# Side-chain swaps in a minibinder against a GIY-YIG domain protein

The target is a GIY-YIG domain-containing protein from Katanobacteria, possibly just one domain of it.

Target sequence: MYHVYLLKDDSSKLYLGYSRNLKLAMDQHLHGKIAATRRMNNPFLYYYESYDDEHIAKEREKDLKSYGQSYSDLLKRIQLHIV

Starting binder sequence: SFDKKEEKLDKIFKKIAGISFKEYIENAKKNGAKNVEHFLFNLSLDKKDDLEDKKEAIKIIEKIIEYLKDSLSKKDLKKIKKAAKEAIKEIRKQ

Predicted starting complex, target first:
């Protein structure tokens, strides 16, 4: 399985990540082993989606990384307020 | 208007975000300041391997501000400028 996910922290910052092992990735983020997210305050798994095809998952990651319409549509679906 | 400087920027930006810089700016005007803040935050978190990658990331952030400054509300521009300052600061620490 291949996962595209969002972490959220206490300041409502969102980090967009990709992993083949979501449990391992979350353990690494929570224990400060990922430098990128160390400055996030208490990050937690806010959203994830899983695919059984790596190509589909990578295309989804790419599509969301533009932070355009697909990203806005995702946030609306998971009821995140965009102001 | 697009010129040779903007072609290089599009190429670099497409590598980072998967779309051209021109397309990103159009999306930012449509989708609003929050999407830009989220992009800048995530760009600041991505590992930069060397000094040239850091310089490119900082240049991109500055160009985003330059191209959006006349298209957004004063309130939204203030938010994006704050996010840009924070992102540049974090990139320089790497």
């Amino acid at each position: 399985m291949y996962h595209v996910y969002l972490l959220k922290d206490d300041s409502s910052k969102l980090y967009l990540g990709y992993s083949r092992n979501l449990k391992l990735a979350m353990d690494q983020h929570l224990h400060g082993k990922i430098a990128a997210t160390r400055r996030m305050n208490n990050p937690f798994l806010y959203y994830y989606e899983s695919y059984d095809d790596e190509h589909i998952a990578k295309e989804r990651e790419k599509d969301l990384k533009s932070y355009g319409q697909s990203y806005s549509d995702l946030l609306k679906r998971i009821q995140l307020h965009i102001v | 208007s697009f010129d040779k400087k903007e072609e290089k920027l599009d190429k670099i930006f497409k590598k980072i975000a998967g779309i051209s810089f021109k397309e990103y700016i159009e999306n930012a005007k449509k989708n609003g300041a929050k999407n830009v803040e989220h992009f800048l935050f995530n760009l600041s978190l991505d590992k930069k391997d060397d000094l040239e990658d850091k310089k490119e990331a900082i240049k991109i952030i500055e160009k985003i501000i330059e191209y959006l400054k006349d298209s957004l509300s004063k309130k939204d521009l203030k938010k994006i400028k704050k996010a840009a300052k924070e992102a540049i600061k974090e990139i320089r620490k790497q």

Every structure and binding effect here is a prediction model's presumably reasonable guess, and none has been measured.

## Variant 1: p.Asn31Phe and p.Phe39Trp

When p.Asn31Phe and p.Phe39Trp are modeled together, the complex is stabilized. In the binder's helix 2, Asn31 rests only on the target's Gly68, whereas Phe31 also covers Gln69 and Ser72. Glycine leaves the backbone exposed, which plausibly suits a flat ring. In helix 3, Trp39 lies against the target's Tyr67 just as Phe39 does. The binder's Asn35 gives up a hydrogen bond to the Gly68 backbone, apparently an affordable loss. This variant becomes the parent sequence.

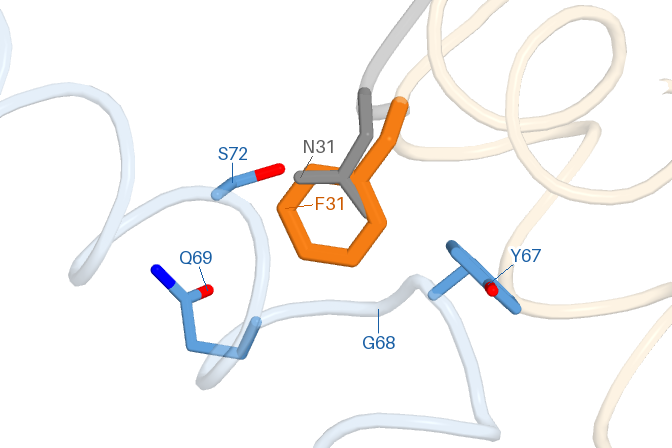
The p.Asn31Phe swap beside the target's Tyr67, Gly68, Gln69 and Ser72, with the old side chain gray, the new one orange and target residues blue. Each close-up shows one of several predicted models, with close polar atoms joined by dashes; a bond that most other predictions lack is treated as absent in the text.

## Variant 2: p.Ile19Thr and p.Lys30Gln

For binding to the target, p.Ile19Thr with p.Lys30Gln is predicted to be detrimental. Thr19, in a binder loop, keeps the isoleucine's contact with the target's Ser66, and Gln30 only grazes the target's Gln69, as the lysine does. These unchanged contacts don't explain the decline. The parent sequence stays.

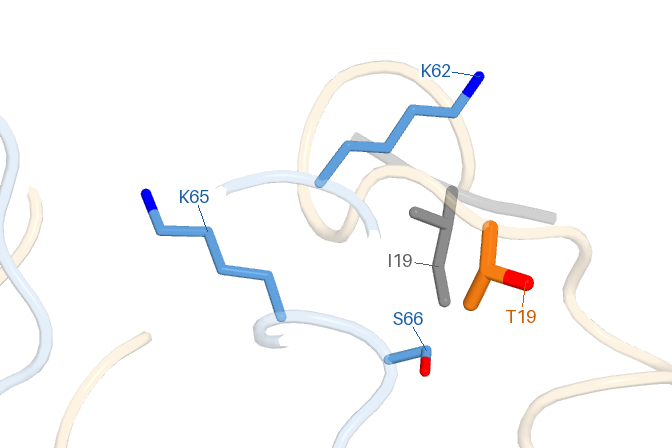
The p.Ile19Thr swap near the target's Lys62, Lys65 and Ser66.

## Variant 3: p.Tyr24Phe and p.Trp39Phe

The modeled complex suggests that p.Tyr24Phe with p.Trp39Phe leaves binding about where the parent sequence has it. Without its hydroxyl, binder residue 24 loses a hydrogen bond to the target's Lys65 backbone, leaves Tyr67 and only brushes Ser66. Phe39 still meets Tyr67, and the binder's Lys30 gains a hydrogen bond to the target's Gln69. Either the hydroxyl and the larger indole are both dispensable here, or the changes offset each other. Neither swap is kept.

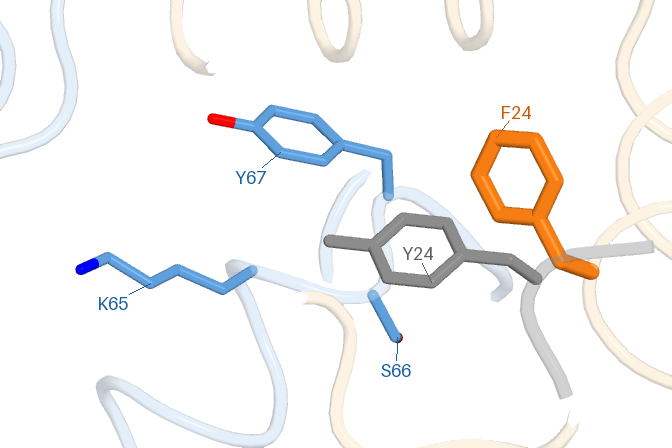
The p.Tyr24Phe swap beside the target's Lys65, Ser66 and Tyr67.

## Variant 4: p.Phe31Leu and p.Lys34Asn

Combining p.Phe31Leu with p.Lys34Asn is likely a setback. Leu31 holds the target's Gly68 and Gln69 but falls short of Ser72, and Asn34, in helix 3, loses the lysine's faint contact with the target's Leu75 and Gln79. The binder's Asn35 regains its bond to Gly68, while its Ser44 and Leu45 both let go of the target's Arg39. Reduced coverage may be the cost, and the parent sequence stands.

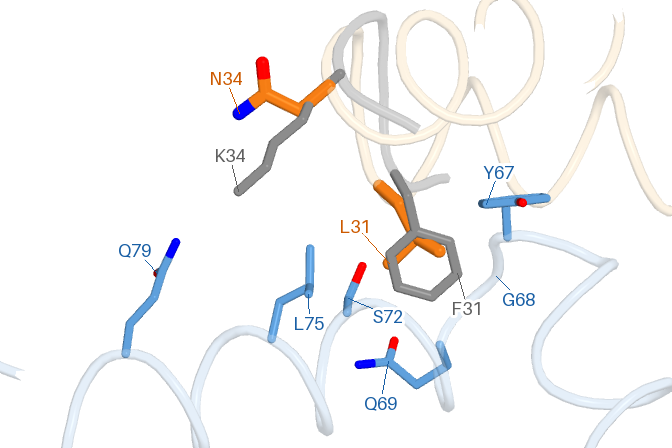
The p.Phe31Leu and p.Lys34Asn swaps with the target's Tyr67, Gly68, Gln69, Ser72, Leu75 and Gln79.

## Variant 5: p.Ile19Asn and p.Asn42Gln

For p.Ile19Asn with p.Asn42Gln, the model predicts improved binding. Asn19 keeps the contact with the target's Ser66, adds Lys62 and hydrogen-bonds to that lysine's backbone, which an isoleucine side chain cannot do.

In helix 3, Asn42 bonds to the target's Tyr67 and to the backbone of Leu14 and Leu16. Of these bonds the longer Gln42 retains only the one to Leu16, but it now lies along Tyr15 and Leu16 as well as Tyr67. The binder's Leu45 also picks up the target's Met40. Either swap could be responsible, and both enter the parent sequence.

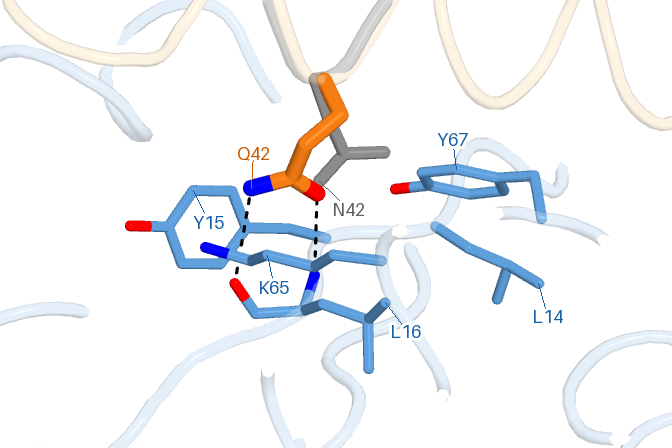
The p.Asn42Gln swap among the target's Leu14, Tyr15, Leu16, Lys65 and Tyr67.

## Variant 6: p.Glu23Ile and p.Glu86Asp

Modeling p.Glu23Ile together with p.Glu86Asp gives a more stable complex. In helix 2, Glu23 touches and hydrogen-bonds to the target's Ser66, which Ile23 merely skims. Residue 86, in helix 5, has no lasting target contact in either form. The binder's Gln42 does gain a hydrogen bond to the target's Tyr67, so the benefit may be indirect; the swapped residues' own contacts don't account for it. Both swaps are carried forward.

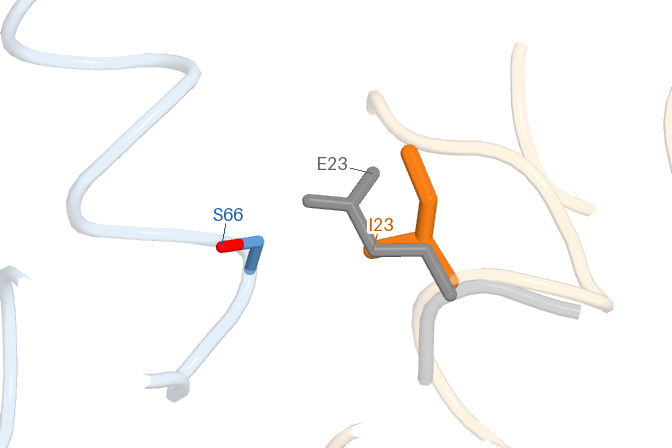
The p.Glu23Ile swap next to the target's Ser66.

## Variant 7: p.Leu45Met and p.Glu90Lys

The pairing of p.Leu45Met and p.Glu90Lys is predicted to be strongly detrimental to binding. Met45, in helix 3, keeps the target's Tyr15 and Ala36 but loses Met40. In helix 5, Lys90 replaces a salt bridge to the target's Arg39 with a like charge that hardly reaches it, an obvious suspect. The binder's Gln42 and Asp46 also lose the target's Lys65, with Asp46 trading its salt bridge for a hydrogen bond to Tyr15. The parent sequence is retained.

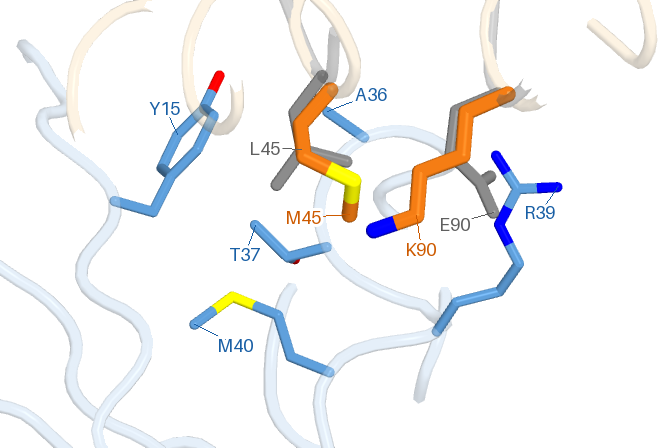
The p.Leu45Met and p.Glu90Lys swaps with the target's Tyr15, Ala36, Thr37, Arg39 and Met40.

## Variant 8: p.Phe41Gln and p.Asp46Lys

Relative to the parent sequence, the model suggests that p.Phe41Gln with p.Asp46Lys greatly loosens binding. It cannot place this binder reliably, so only the old contacts can guide us. Phe41, in helix 3, covers Lys13 and Leu14 on the target's strand, and Asp46, in the following loop, pairs with the target's Lys65. Losing a nonpolar ring and facing lysine with lysine could each hurt. Both swaps are dropped.

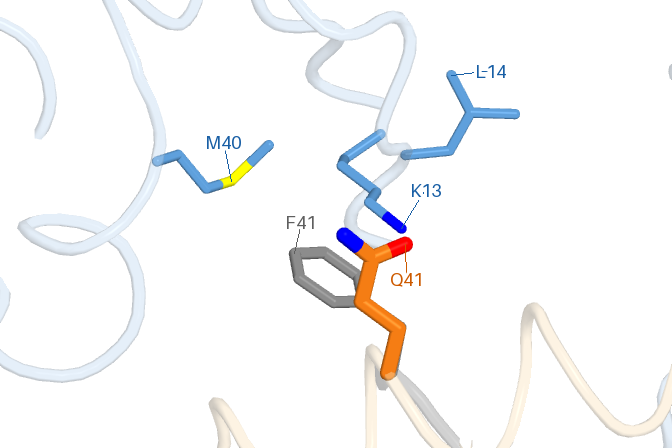
The p.Phe41Gln swap, overlaid on the parent's pose, near the target's Lys13, Leu14 and Met40.

## Variant 9: p.Gln42Arg and p.Asp46Ser

Introducing p.Gln42Arg and p.Asp46Ser is likely a major setback, and no trustworthy pose emerges. The parent's Gln42 fits among the target's Tyr15, Leu16, Lys65 and Tyr67, bonding to Tyr67 and the Leu16 backbone. Arginine probably brings too much length and positive charge there, just as Ser46 removes the acid that pairs with Lys65. The parent sequence is unchanged.

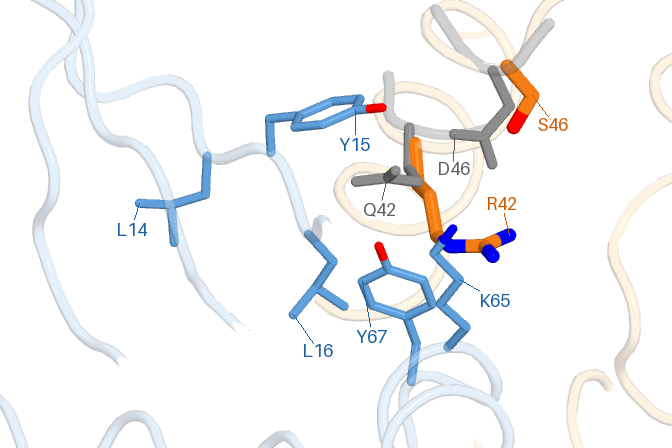
The p.Gln42Arg and p.Asp46Ser swaps, overlaid on the parent's pose, with the target's Leu14, Tyr15, Leu16, Lys65 and Tyr67.

## Variant 10: p.Tyr24Leu and p.Leu45Tyr

The prediction for p.Tyr24Leu with p.Leu45Tyr is severely impaired binding, with the binder's placement uncertain. Leu24 cannot bond to the target's Lys65 backbone, but Phe24 loses that bond too without evident harm. The missing ring may matter more, or Tyr45 may be too large for leucine's place against the target's Tyr15, Ala36 and Met40. Neither swap is adopted.

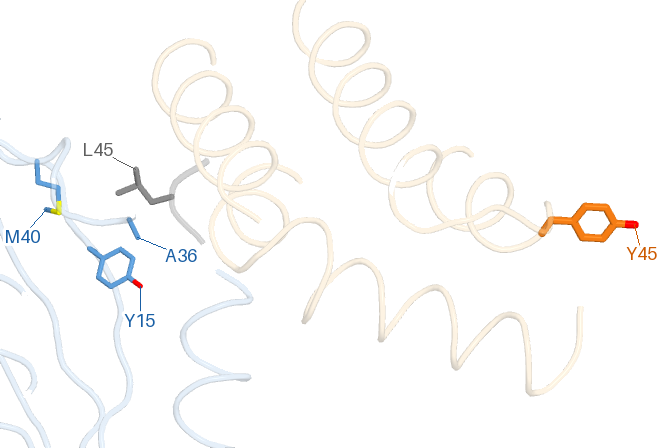
The p.Leu45Tyr swap, overlaid on the parent's pose, by the target's Tyr15, Ala36 and Met40.

## Variant 11: p.His38Trp and p.Gln94Met

When p.His38Trp and p.Gln94Met are modeled, the complex is greatly destabilized and has no well-defined pose. His38, in helix 3, sits against the target's Tyr67 and Tyr71 and hydrogen-bonds to the latter, a fit that a bulky indole may not reproduce. The binder's terminal Gln94 scarcely meets the target's Arg39, making that swap the less likely cause. The parent sequence stays.

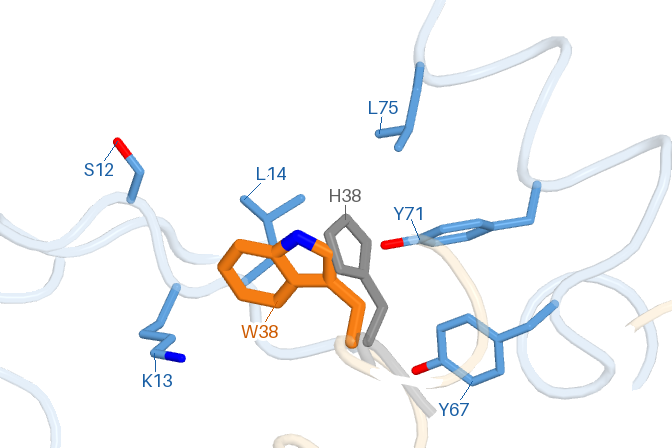
The p.His38Trp swap, overlaid on the parent's pose, among the target's Ser12, Lys13, Leu14, Tyr67, Tyr71 and Leu75.

## Variant 12: p.Phe31Ser and p.Glu90Tyr

For binding, p.Phe31Ser with p.Glu90Tyr is expected to be very detrimental. Little Ser31 only brushes the target's Tyr67 and Gly68, leaving Gln69 and Ser72. Tyr90 leans on the target's Arg39 and bonds to its Ala35 backbone, but cannot form a salt bridge. The binder's Asn27 also loses Tyr67, and its Gln42 loses Lys65. The new contacts seem poor compensation, and the variant is set aside.

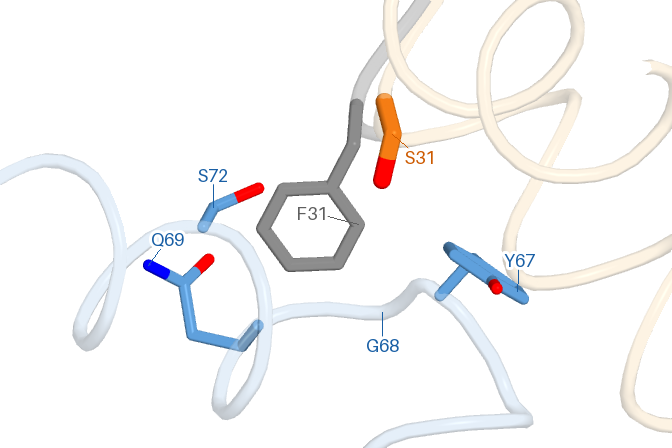
The p.Phe31Ser swap beside the target's Tyr67, Gly68, Gln69 and Ser72.

## Variant 13: p.Asn19Lys and p.Tyr24Ile

The modeled complex suggests that p.Asn19Lys with p.Tyr24Ile binds far more loosely than the parent sequence. Lys19 gives up Ser66 and the backbone bond to Lys62, lying instead against the target's Lys62 and Lys65, where repulsion is plausible. Ile24 keeps the target's Ser66 but has neither a ring nor a bond to the Lys65 backbone. Both swaps are discarded.

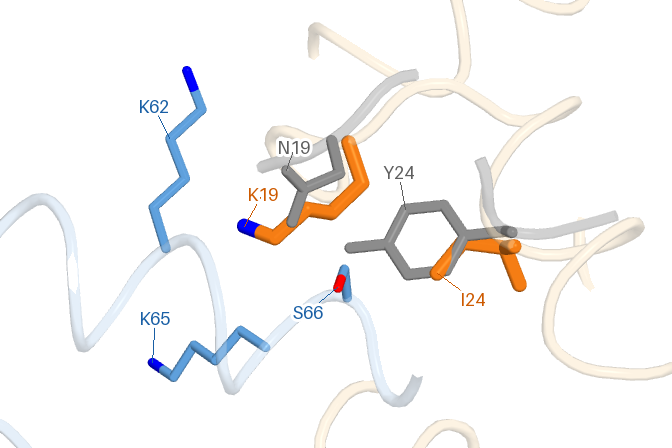
The p.Asn19Lys and p.Tyr24Ile swaps near the target's Lys62, Lys65 and Ser66.

## Variant 14: p.Asn19Phe and p.Gln42Tyr

Together, p.Asn19Phe and p.Gln42Tyr are likely a serious setback, with no dependable pose to inspect. Each replaces an amide that bonds to the target's backbone, Asn19 at Lys62 and Gln42 at Leu16. Since the starting binder docks with a nonpolar residue at 19, I lean toward crowding by Tyr42, though this pair cannot establish it. The parent sequence holds.

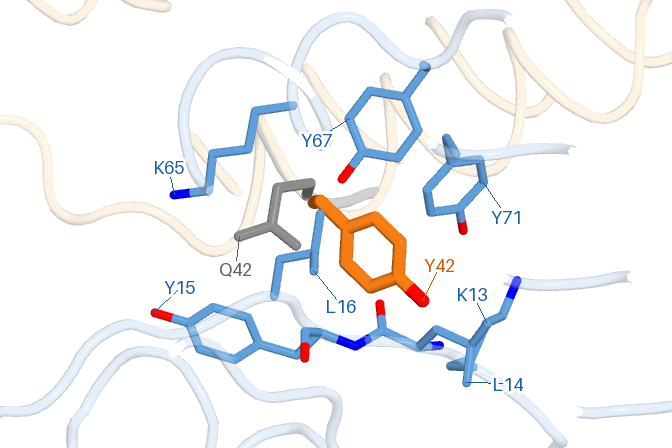
The p.Gln42Tyr swap, overlaid on the parent's pose, with the target's Lys13 through Leu16, Lys65, Tyr67 and Tyr71.

## Variant 15: p.Asn35Val and p.Glu90Asp

With p.Asn35Val and p.Glu90Asp, the model predicts badly impaired binding and settles on no reliable pose. Asn35, in helix 3, rests on the target's Tyr67 and bonds to both its backbone and Ser72; a valine side chain can make neither bond. Asp90 keeps the negative charge but may be too short to pair with the target's Arg39. Neither swap goes forward.

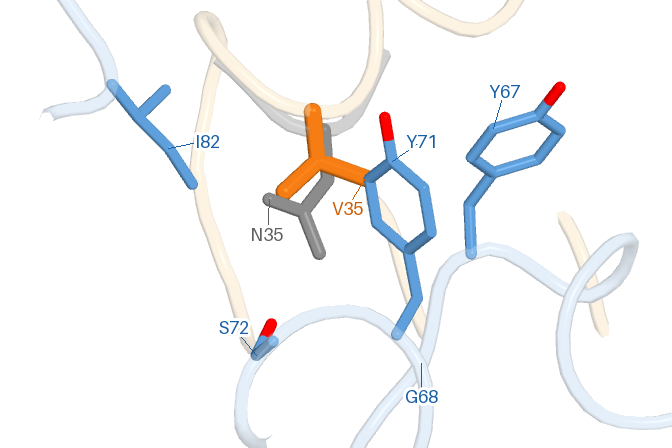
The p.Asn35Val swap with the target's Tyr67, Gly68, Tyr71, Ser72 and Ile82.

## Variant 16: p.Phe31Met and p.Lys34Phe

Modeling p.Phe31Met with p.Lys34Phe markedly destabilizes the complex. Like leucine, Met31 reaches the target's Gly68 and Gln69 but misses Ser72. Phe34 makes fuller contact with the target's Leu75, yet the binder's Tyr24 loses Lys65 and Ser66, and its Asn27 loses Tyr67. Helix 2 may be sitting less well as a whole. The parent sequence remains.

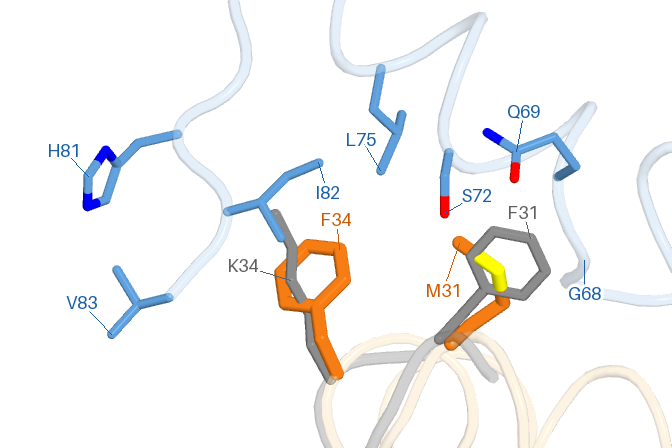
The p.Phe31Met and p.Lys34Phe swaps with the target's Gly68, Gln69, Ser72, Leu75 and His81 through Val83.

## Variant 17: p.Lys34Met and p.Phe41Leu

The combination of p.Lys34Met and p.Phe41Leu is predicted to be detrimental. Met34 stays as marginal to the target's Leu75 as the lysine. Leu41 keeps the target's Lys13 but loses Leu14, and the binder's Leu45 slips off Met40. This suggests that residue 41 needs the ring's breadth as well as its nonpolar character. The swaps are not kept.

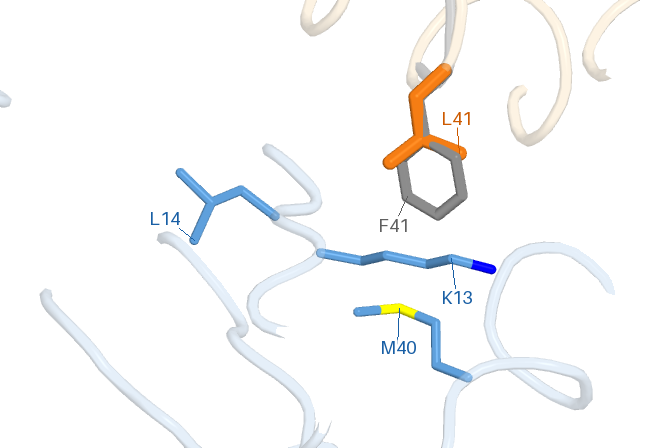
The p.Phe41Leu swap near the target's Lys13, Leu14 and Met40.

## Variant 18: p.Asn19Gln and p.Glu90Asp

In the modeled complex, p.Asn19Gln with p.Glu90Asp loosens binding relative to the parent sequence. Gln19 retains Ser66 and the bond to the target's Lys62 backbone, but no longer nestles against Lys62. Asp90 exchanges the salt bridge to the target's Arg39 for a hydrogen bond involving backbone, and the binder's Ser44 gains a similar bond. Its Gln42 and Asp46 both lose Lys65.

Because Asp90 still allows a defined pose here, Val35 looks the likelier problem in variant 15. The parent sequence stands.

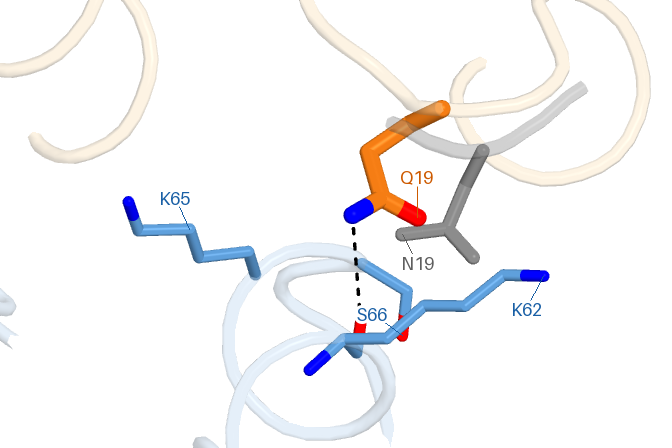
The p.Asn19Gln swap near the target's Lys62, Lys65 and Ser66.

## Variant 19: p.Phe31Met and p.Asn35Leu

Pairing p.Phe31Met with p.Asn35Leu is likely a large setback, and the binder cannot be placed with confidence. Met31 permits a pose in variant 16, so suspicion falls on Leu35. It is close to asparagine in shape but cannot hydrogen-bond to the target's Ser72 or Tyr67 backbone. Neither swap is retained.

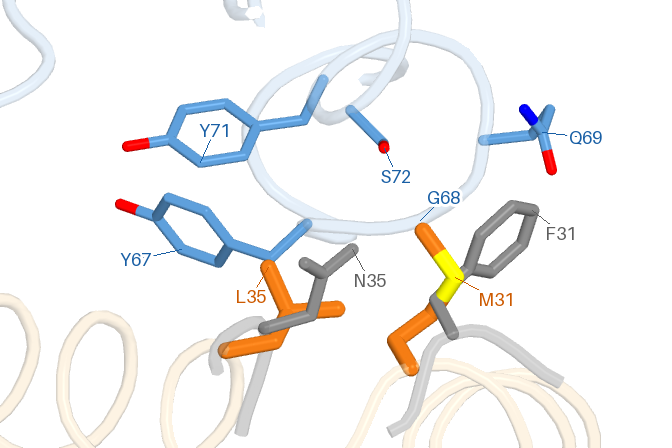
The p.Asn35Leu and p.Phe31Met swaps with the target's Tyr67, Gly68, Gln69, Tyr71 and Ser72.

## The resulting design

The best design is variant 6, which carries p.Ile19Asn, p.Glu23Ile, p.Asn31Phe, p.Phe39Trp, p.Asn42Gln and p.Glu86Asp. It has a confidently modeled interface and is predicted to bind far better than the starting binder.

Final binder sequence: SFDKKEEKLDKIFKKIAGNSFKIYIENAKKFGAKNVEHWLFQLSLDKKDDLEDKKEAIKIIEKIIEYLKDSLSKKDLKKIKKAAKDAIKEIRKQ

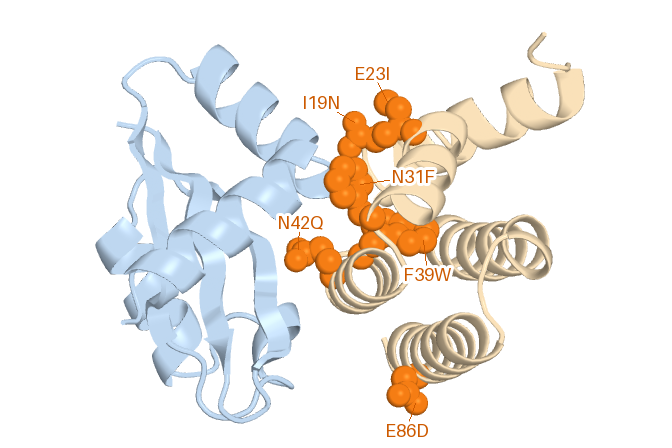
The whole final complex, with the target pale blue, the binder pale orange and side chains that differ from the start as orange spheres.

## What this target wants from a binder

Since the swaps come in pairs, each preference is an inference. The predictions favor surrounding the target's Tyr67 and its neighbors with the binder's Asn27, Asn35, His38, Trp39 and Gln42. Positions 35, 38 and 42 appear to need modest polar side chains that can hydrogen-bond, while 39 seems to accept phenylalanine or tryptophan. Asn19 adds a bond to the target's Lys62 backbone.

Broad rings are favored at binder position 31, over the target's Gly68, Gln69 and Ser72, and at 41, over Lys13 and Leu14. Position 24 seems to prefer an aromatic too, and leucine suits 45, against Tyr15, Ala36 and Met40. Acids are favored opposite the target's positive charges: Asp46 for Lys65, and the longer Glu90 for Arg39.

The predictions disfavor positive charge at binder positions 19, 42, 46 and 90, nonpolar replacements for Asn35, larger rings at 38, 42 and 45, and giving up the rings at 24, 31 and 41.